Client: The target is a bacterial ferredoxin: MDNDPFQSLVKKLKIKPGVKHIFLCADQRRAKCCSYEDGMKSWDYLKNRTAELVREEKINVLRTKANCLRFCFKGPIIVIYPDAVWYHSCTPVVIEKILERHIKQGKVVKEYEINLRFLGKK

The starting antibody Fv, numbered sequentially along each chain: VH: EVQLVESGGGLVQPGGSLRLSCAASGFTFSDYGMSWVRQAPGKGLEWVSVIYIKGNTKYADSVKGRFTISRHNSKNTLYLQMNSLRAEDTAVYYCARKSPILDVWGQGTTVTVSS VL: DIVMTQSPSFLSASVGDRVTITCRASQGISKYGSAWYQQKPGKAPKLLIYAASTLQSGVPSRFSGSGSGTEFTLTISSLQPEDFATYYCQQHRIGRAITFGQGTKLEIK

This is the structural model for those sequences.
């Protein structure tokens, strides 16, 4: 076994380029995008379901609870990198759709996608 | 439309083997986990096994070591290899699509284990 | 293992009645991993409700679900002749086998 703590953690978390990382706004001191309770319900769901995806289904996905994503409207808010797709109204039911369609199948859940193309065409 | 059709059921003696098949159509088979659920005559539903999109599997304790779930994605087919069959394995066997709950079910195929 | 126990196991009711079926888990489960199925004789189970309270497409609005933790309910607000069937709850939770309740047979009185 490698005794380097960085190598051990990278192996444990299976961190590599292209792995999808889900960021959820929750646990913020000021409840702007959603109530603290709603944000934490969504976080608890996301945490448990991503752990199941990794452990049971062998689908590598990372998750982070972010206190604020600076998008303070129609929360909870999720962004997924490297895809750079933003979602609004991320209740546990919506999170499940995102996990099944976006994470497992590669299909954006357009109903809840925040459209970032309101700027002019290039 | 989404369809699942099981086949391969029949009468088999204790200690025997049988292989069930489930043909899938109307959806991208490789995008979904698949499960087997059985129902003994006059009894409730019992989960048997699941195979996930990465090919890893889980089994109910009652069948572990005797049953093997597998899939062939290019044929859109799920399989259940049943070995060392016992009378208590007598049931209707359903295949079902997992998303993440069992949202689409086949019609079932009957397995009877009897002398 | 998480044991799901339904009550009642058998229920006799009249058309128009309000019916409630309860499912109790031996340990706390996420409501979002719960489901309810209807099964008629000779047919495969049909998904009614998932995530404790979300109706599957095509399911009549007289069906509803609720619950969290260890107790989940299925309610039929006004029983119809086609609702006489057996009903099953299901859970799935990380690290555990998928399990079903023993079933509730609903018969016409």
């Amino acid at each position: 076994m490698d005794n380097d703590p960085f190598q051990s953690l990278v192996k444990k978390l299976k961190i590599k380029p292209g792995v999808k990382h889900i960021f959820l706004c929750a646990d913020q001191r000021r409840a702007k995008c959603c109530s603290y309770e709603d944000g934490m319900k969504s976080w608890d769901y996301l945490k448990n379901r991503t752990a199941e995806l990794v452990r049971e289904e062998k689908i590598n996905v990372l998750r982070t609870k972010a206190n604020c994503l600076r998008f303070c409207f129609k929360g909870p808010i999720i962004v997924i990198y490297p895809d750079a797709v933003w979602y609004h109204s991320c209740t546990p039911v919506v999170i499940e759709k995102i996990l099944e369609r976006h994470i497992k199948q590669g299909k954006v859940v357009k109903e809840y996608e925040i459209n970032l193309r309101f700027l002019g065409k290039k | 439309e989404v369809q699942l059709v099981e086949s391969g059921g029949g009468l088999v003696q204790p200690g025997g083997s049988l292989r069930l098949s489930c043909a899938a159509s109307g959806f991208t088979f490789s995008d979904y986990g698949m499960s087997w659920v059985r129902q003994a005559p006059g009894k409730g539903l019992e989960w048997v096994s699941v195979i996930y999109i990465k090919g890893n599997t889980k089994y109910a304790d009652s069948v572990k070591g005797r049953f093997t779930i597998s899939r062939h994605n290019s044929k859109n087919t799920l399989y259940l290899q049943m070995n060392s069959l016992r009378a208590e394995d007598t049931a209707v066997y359903y295949c079902a699509r997992k998303s993440p709950i069992l949202d689409v079910w086949g019609q079932g195929t009957t397995v009877t284990v009897s002398s | 293992d998480i044991v799901m126990t339904q009550s009642p196991s058998f229920l006799s009711a009249s058309v128009g009645d309000r019916v409630t079926i309860t499912c109790r888990a031996s340990q706390g489960i996420s409501k979002y991993g719960s489901a309810w199925y209807q099964q008629k004789p000779g047919k495969a189970p049909k998904l009614l409700i998932y995530a404790a309270s979300t109706l599957q497409s095509g399911v009549p609005s007289r069906f509803s679900g609720s619950g969290s933790g260890t107790e989940f309910t299925l309610t039929i607000s006004s029983l119809q002749p086609e609702d006489f069937a057996t009903y099953y709850c299901q859970q799935h939770r990380i690290g555990r086998a998928i399990t079903f309740g023993q079933g509730t047979k609903l018969e016409i009185k």

Consultant: Every structure and binding outcome here comes from computation, not from laboratory measurement.

Client: The first candidate has VH Y52→T and I53→V, both in CDR-H2. Y52 rests against target E56 and E57, and I53 against target I59 and K104. What happens?

Consultant: Predicted affinity falls sharply, and no reliable binding pose emerges. Both side chains shrink, so the loop may lose surface it needs, but the two effects cannot be separated.

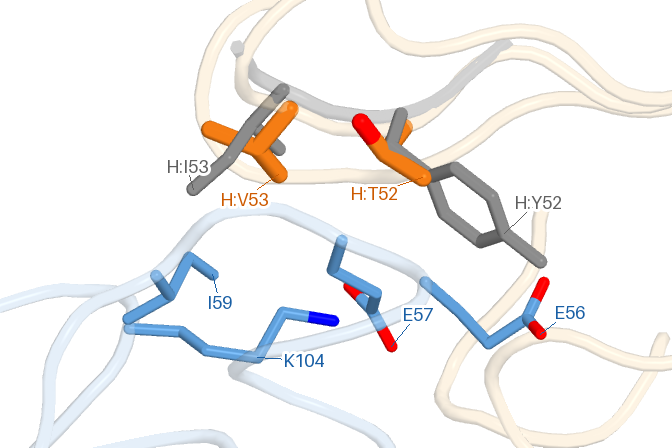
VH Y52→T and I53→V overlaid on the earlier pose, with old side chains gray, new ones orange, and target E56, E57, I59 and K104 blue. In every panel, a dashed line is a polar contact in that particular model; the text counts only contacts that most of the models share.

Client: What about VH D31→Y, Y52→A and K54→Y? D31, in CDR-H1, touches target Q105 and forms a salt bridge with K107. VH K54 lies against target K58 and I59.

Consultant: Again there is a large fall in predicted affinity, with no trustworthy pose. Both candidates remove the VH Y52 ring, which makes it a suspect, though other mutations accompany it each time.

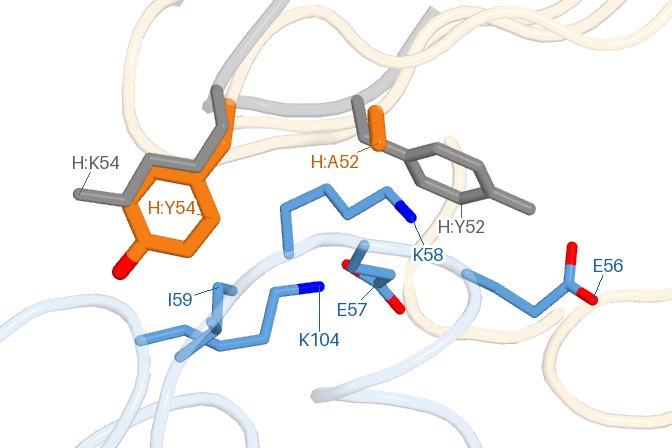
VH K54→Y and Y52→A overlaid on the earlier pose, near target E56, E57, K58, I59 and K104.

Client: Next come VH I53→A, N56→R and P100→K. N56 hydrogen-bonds to the backbone of target E56 and touches E57 and K58. VH P100, in CDR-H3, sits against target E96 and E100.

Consultant: Predicted affinity falls steeply, and the pose is too uncertain to read. Long cationic side chains may fit poorly where compact ones sat, but no single mutation can be blamed. The starting sequence remains the working design.

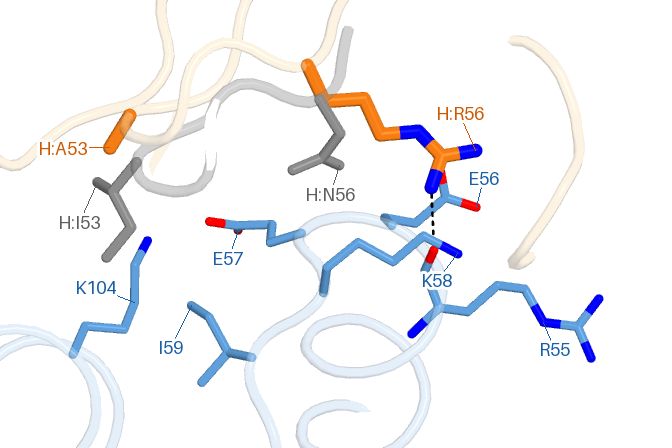
VH N56→R and I53→A beside target R55, E56, E57, K58, I59 and K104.

Client: And VH D31→F with VL I98→M? D31 has that salt bridge to target K107, while I98, in CDR-L3, has no steady target contact.

Consultant: Predicted affinity rises, and this becomes the working design. VH F31 gives up the bridge but still lies against target Q105, and VH P100 gains contact with target R49. VL M98 stays off the target. A broad ring may suit this spot better than a charge, though either mutation could be responsible.

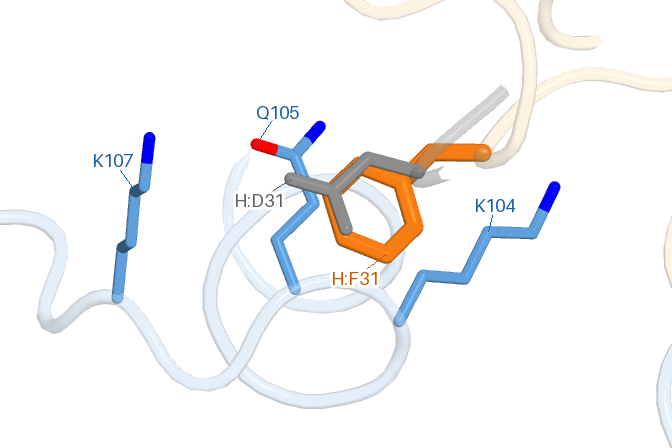
VH D31→F beside target K104, Q105 and K107.

Client: How about VH K98→H alone? This CDR-H3 lysine forms salt bridges with target E52 and E57, but also sits near the like-charged R49.

Consultant: Predicted affinity falls, so the lysine stays. VH H98 only grazes target E100, and hydrogen bonds from VH Y52 and VL H92 to target E56 disappear. Histidine is shorter and mostly neutral, so it probably cannot replace bridges that outweigh the repulsion from R49.

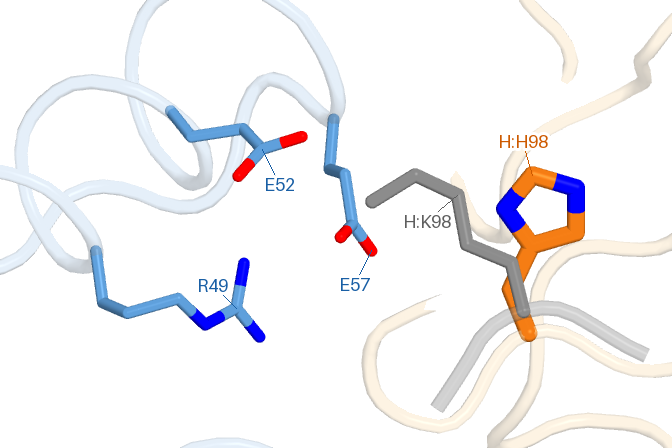
VH K98→H with target R49, E52 and E57.

Client: VL K31→S changes a CDR-L1 residue with no steady target contact. Does it matter?

Consultant: It does: predicted affinity rises, and the serine joins the working design. It makes no steady contact either, but neighbouring VL Y32 trades target D44 for R49. VH F31 gains contact and a backbone hydrogen bond with target K104, while VL H92 loses its bond to E56. The effect looks indirect, perhaps through how the loop settles.

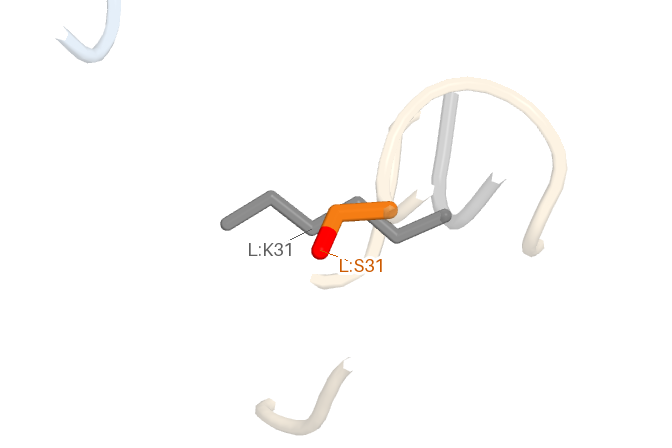
VL K31→S, with no target residue close enough to be drawn.

Client: Now VH S99→D and VL G95→A. S99 lightly brushes target E96 and E100, and G95 makes a backbone hydrogen bond to target E56.

Consultant: The pair brings a fall in predicted affinity and is set aside. VL A95 keeps the backbone bond, but VH D99 puts a negative charge beside two glutamates, a likely source of repulsion. The salt bridge to target E56 also passes from VH K58 to VH K98. The alanine's share is unclear.

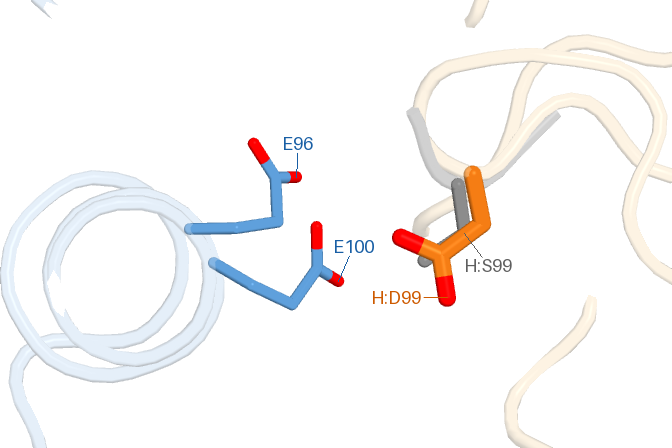
VH S99→D beside target E96 and E100.

Client: What of VH N56→L with VL S31→K? N56 bonds to the backbone of target E56 and touches K58, while VL S31 has no steady contact.

Consultant: Predicted affinity falls a long way, so neither is kept. VH L56 merely skims target R55, E56 and K58, and VL Y32 loses its hold on target R49 and E52. Restoring the lysine undoes the earlier gain, and leucine probably adds to the damage because its side chain cannot hydrogen-bond.

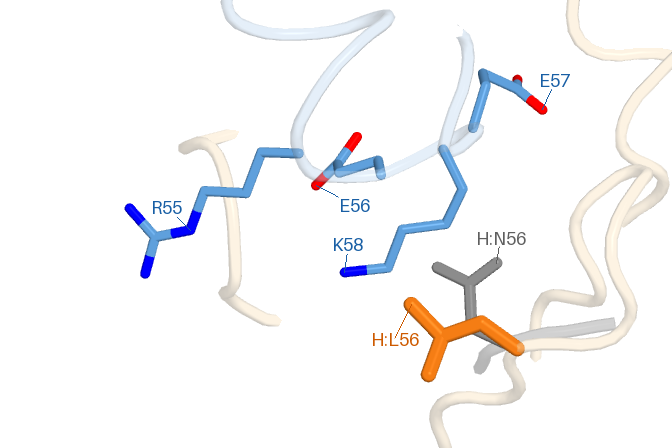
VH N56→L beside target R55, E56, E57 and K58.

Client: Then there are VH G33→P, VH I53→T and VL S30→K. G33 has no steady contact, I53 lies against target I59, and S30 just reaches target N48.

Consultant: Predicted affinity rises, and all three enter the working design. VH P33 rests against target E57, which VH T53 brushes, and VL K30 still only grazes N48. VH N56 adds another hydrogen bond to target E56, although VH F31, Y32 and Y52 each shed some contact. Proline may stiffen CDR-H1 while adding surface, but the credit belongs to the set.

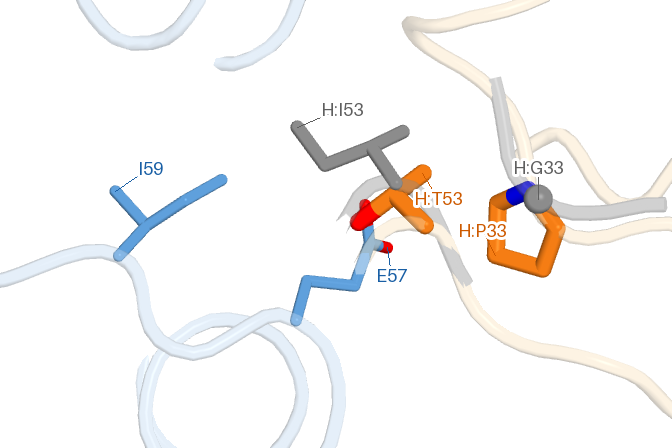
VH I53→T and G33→P with target E57 and I59.

Client: Consider VH S99→R and L102→F. S99 is at the edge of target E96 and E100, and L102 has no steady contact.

Consultant: Predicted affinity is about level, and the working design stands. VH R99 forms a salt bridge with target E100, which VH Y32 also hydrogen-bonds, while VH F102 stays off the target. VH N56 loses a bond to target E56 as VH Y52 gains one. The cost of stripping water from the charges may cancel the new bridge.

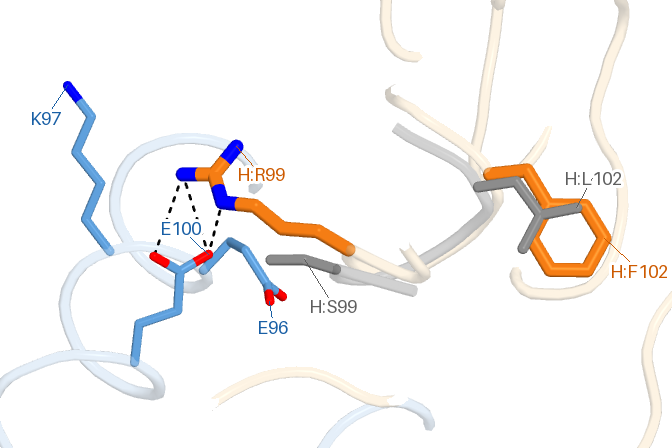
VH S99→R and L102→F near target E96, K97 and E100.

Client: What about VH F31→S, VH S99→H and VL I94→S? F31 touches target Q105 and bonds through its backbone to K104, and S99 skims E96 and E100. VL I94, in CDR-L3, nestles against target N48, A51, E52 and R55.

Consultant: Here predicted affinity falls, and none is carried forward. VH S31 only brushes target E57 and K104. VH H99 hydrogen-bonds to target E96, and VL S94 to E56. Those bonds probably fail to repay the loss of two large nonpolar side chains.

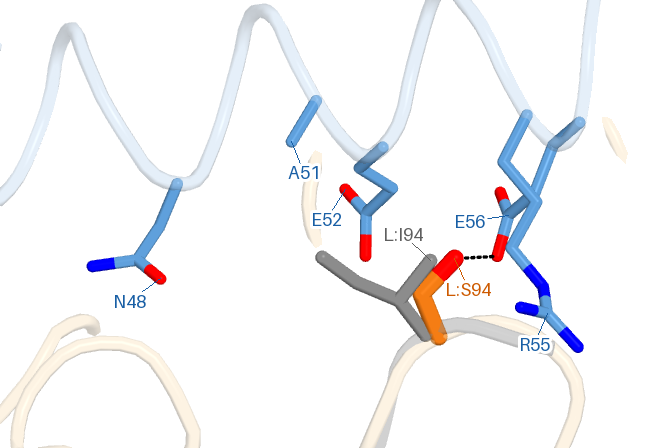
VL I94→S with target N48, A51, E52, R55 and E56.

Client: And VH P100→E on its own? The proline sits against target R49 and E96.

Consultant: That makes predicted affinity fall, so proline stays. The glutamate touches target Y45 instead, with no salt bridge to R49. VL Y32 and I94 lose contacts too. Proline likely provides a compact fit and a loop shape that a flexible, charged residue does not.

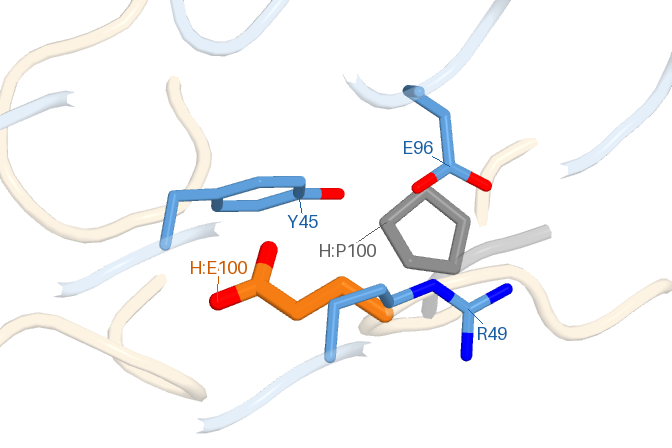
VH P100→E with target Y45, R49 and E96.

Client: Next are VL Y32→V, I94→L and G95→R. Y32 lies along target Y45, N48, R49 and E52, hydrogen-bonding to E52. VL I94 covers target N48, A51, E52 and R55, and G95 has its backbone bond to E56.

Consultant: The result is a fall in predicted affinity, and the candidate is dropped. VL V32 reaches only target Y45 and N48, and VL L94 loses N48. VL R95 gives up the backbone bond and presses against the like-charged target R55. Lost coverage and repulsion could both contribute.

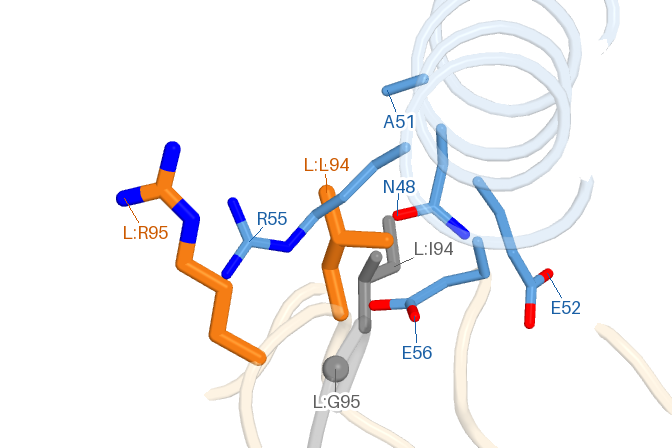
VL I94→L and G95→R with target N48, A51, E52, R55 and E56.

Client: How do VH F31→N, Y32→W and Y52→D fare? F31 engages target K104 and Q105, VH Y32 grazes E100 and Q105, and Y52 rests on E56.

Consultant: Predicted affinity falls heavily, leaving the working design as it is. VH N31 keeps the backbone bond but loses Q105, and VH W32 lies against target E100. VH D52 still touches target E56, while VH N56 loses its hydrogen bonds there. An acid against a glutamate is a plausible cause, though it is not isolated.

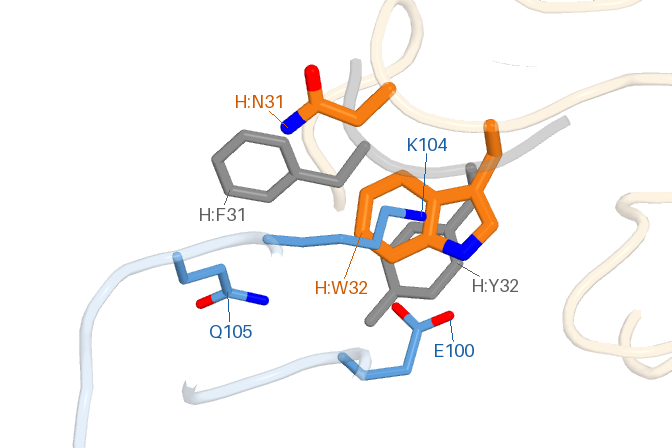
VH F31→N and Y32→W with target E100, K104 and Q105.

Client: What about VH K58→R, VH S99→R and VL S34→L? VH K58 forms a salt bridge with target E56, S99 brushes E96 and E100, and VL S34 has no steady contact.

Consultant: There is no real change in predicted affinity, so they are not adopted. VH R58 keeps the bridge but approaches target R55, VH R99 again pairs with target E100, and VL L34 makes no steady contact. Repulsion might offset the gain, but the earlier candidate with that same bridge was also level.

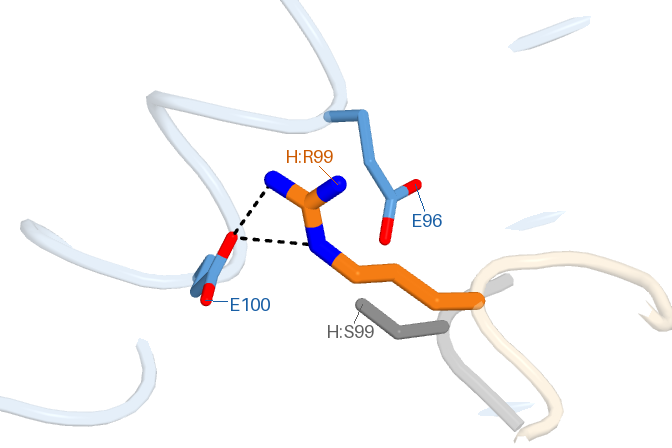
VH S99→R beside target E96 and E100.

Client: And VH K58→R with VL T54→I and A97→R? K58 bridges to target E56. VL T54, in CDR-L2, skims target K41, P92 and V93, and A97 has no steady contact.

Consultant: Predicted affinity holds about steady, and the working design is unchanged. VH R58 preserves the bridge, VL I54 settles against target Y45 and P92, and VL R97 stays clear. VH N56 loses a hydrogen bond to target E56, which may offset the added nonpolar contact.

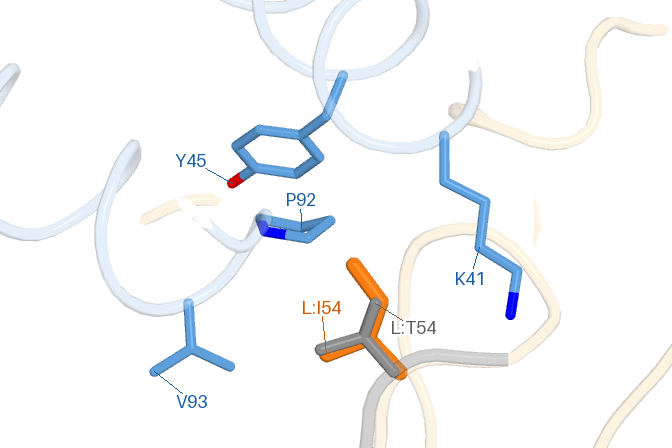
VL T54→I with target K41, Y45, P92 and V93.

Client: Which design is best overall?

Consultant: The ninth candidate, carrying VH D31→F, G33→P and I53→T with VL S30→K, K31→S and I98→M. Its predicted affinity is far above that of the start, and its interface is modelled with confidence: VH: EVQLVESGGGLVQPGGSLRLSCAASGFTFSFYPMSWVRQAPGKGLEWVSVIYTKGNTKYADSVKGRFTISRHNSKNTLYLQMNSLRAEDTAVYYCARKSPILDVWGQGTTVTVSS VL: DIVMTQSPSFLSASVGDRVTITCRASQGIKSYGSAWYQQKPGKAPKLLIYAASTLQSGVPSRFSGSGSGTEFTLTISSLQPEDFATYYCQQHRIGRAMTFGQGTKLEIK

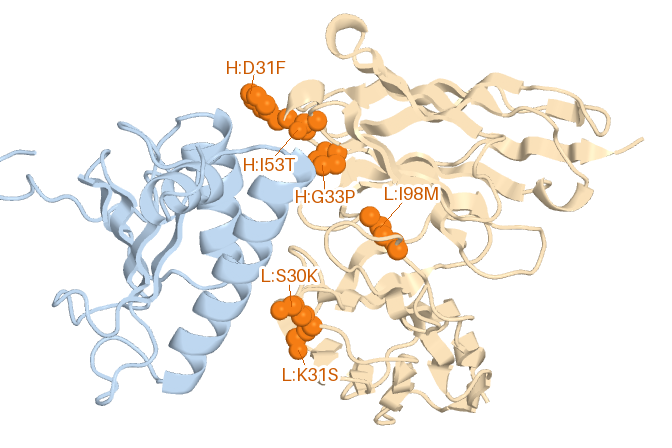
The final complex, with the target pale blue, the binder pale orange, and side chains that differ from the start as orange spheres.

Client: So what does this target want from a binder?

Consultant: The predictions favor polar partners for target E52 and E56, surrounded by close packing. E52 takes a salt bridge from VH K98 and hydrogen bonds from VL Y32 and H92. E56 takes hydrogen bonds from VH N56 and the VL G95 backbone, a lysine or arginine at VH 58, and the ring of VH Y52.

For packing, they favor VL Y32 and I94 along the target helix from Y45 to R55, VH P100 against target R49 and E96, and VH F31 by target Q105. Serine is preferred to lysine at VL 31, apparently indirectly. VH P33 and T53 and VL K30 and M98 are supported only in combination.

They disfavor replacing VH K98 or P100 and, on evidence from combined mutations, replacing VH Y52 or N56, shrinking VL Y32 or I94, or placing like charges beside target R55, E56, E96 or E100. Extra contacts from VH 99 or VL 54 bring no clear predicted gain.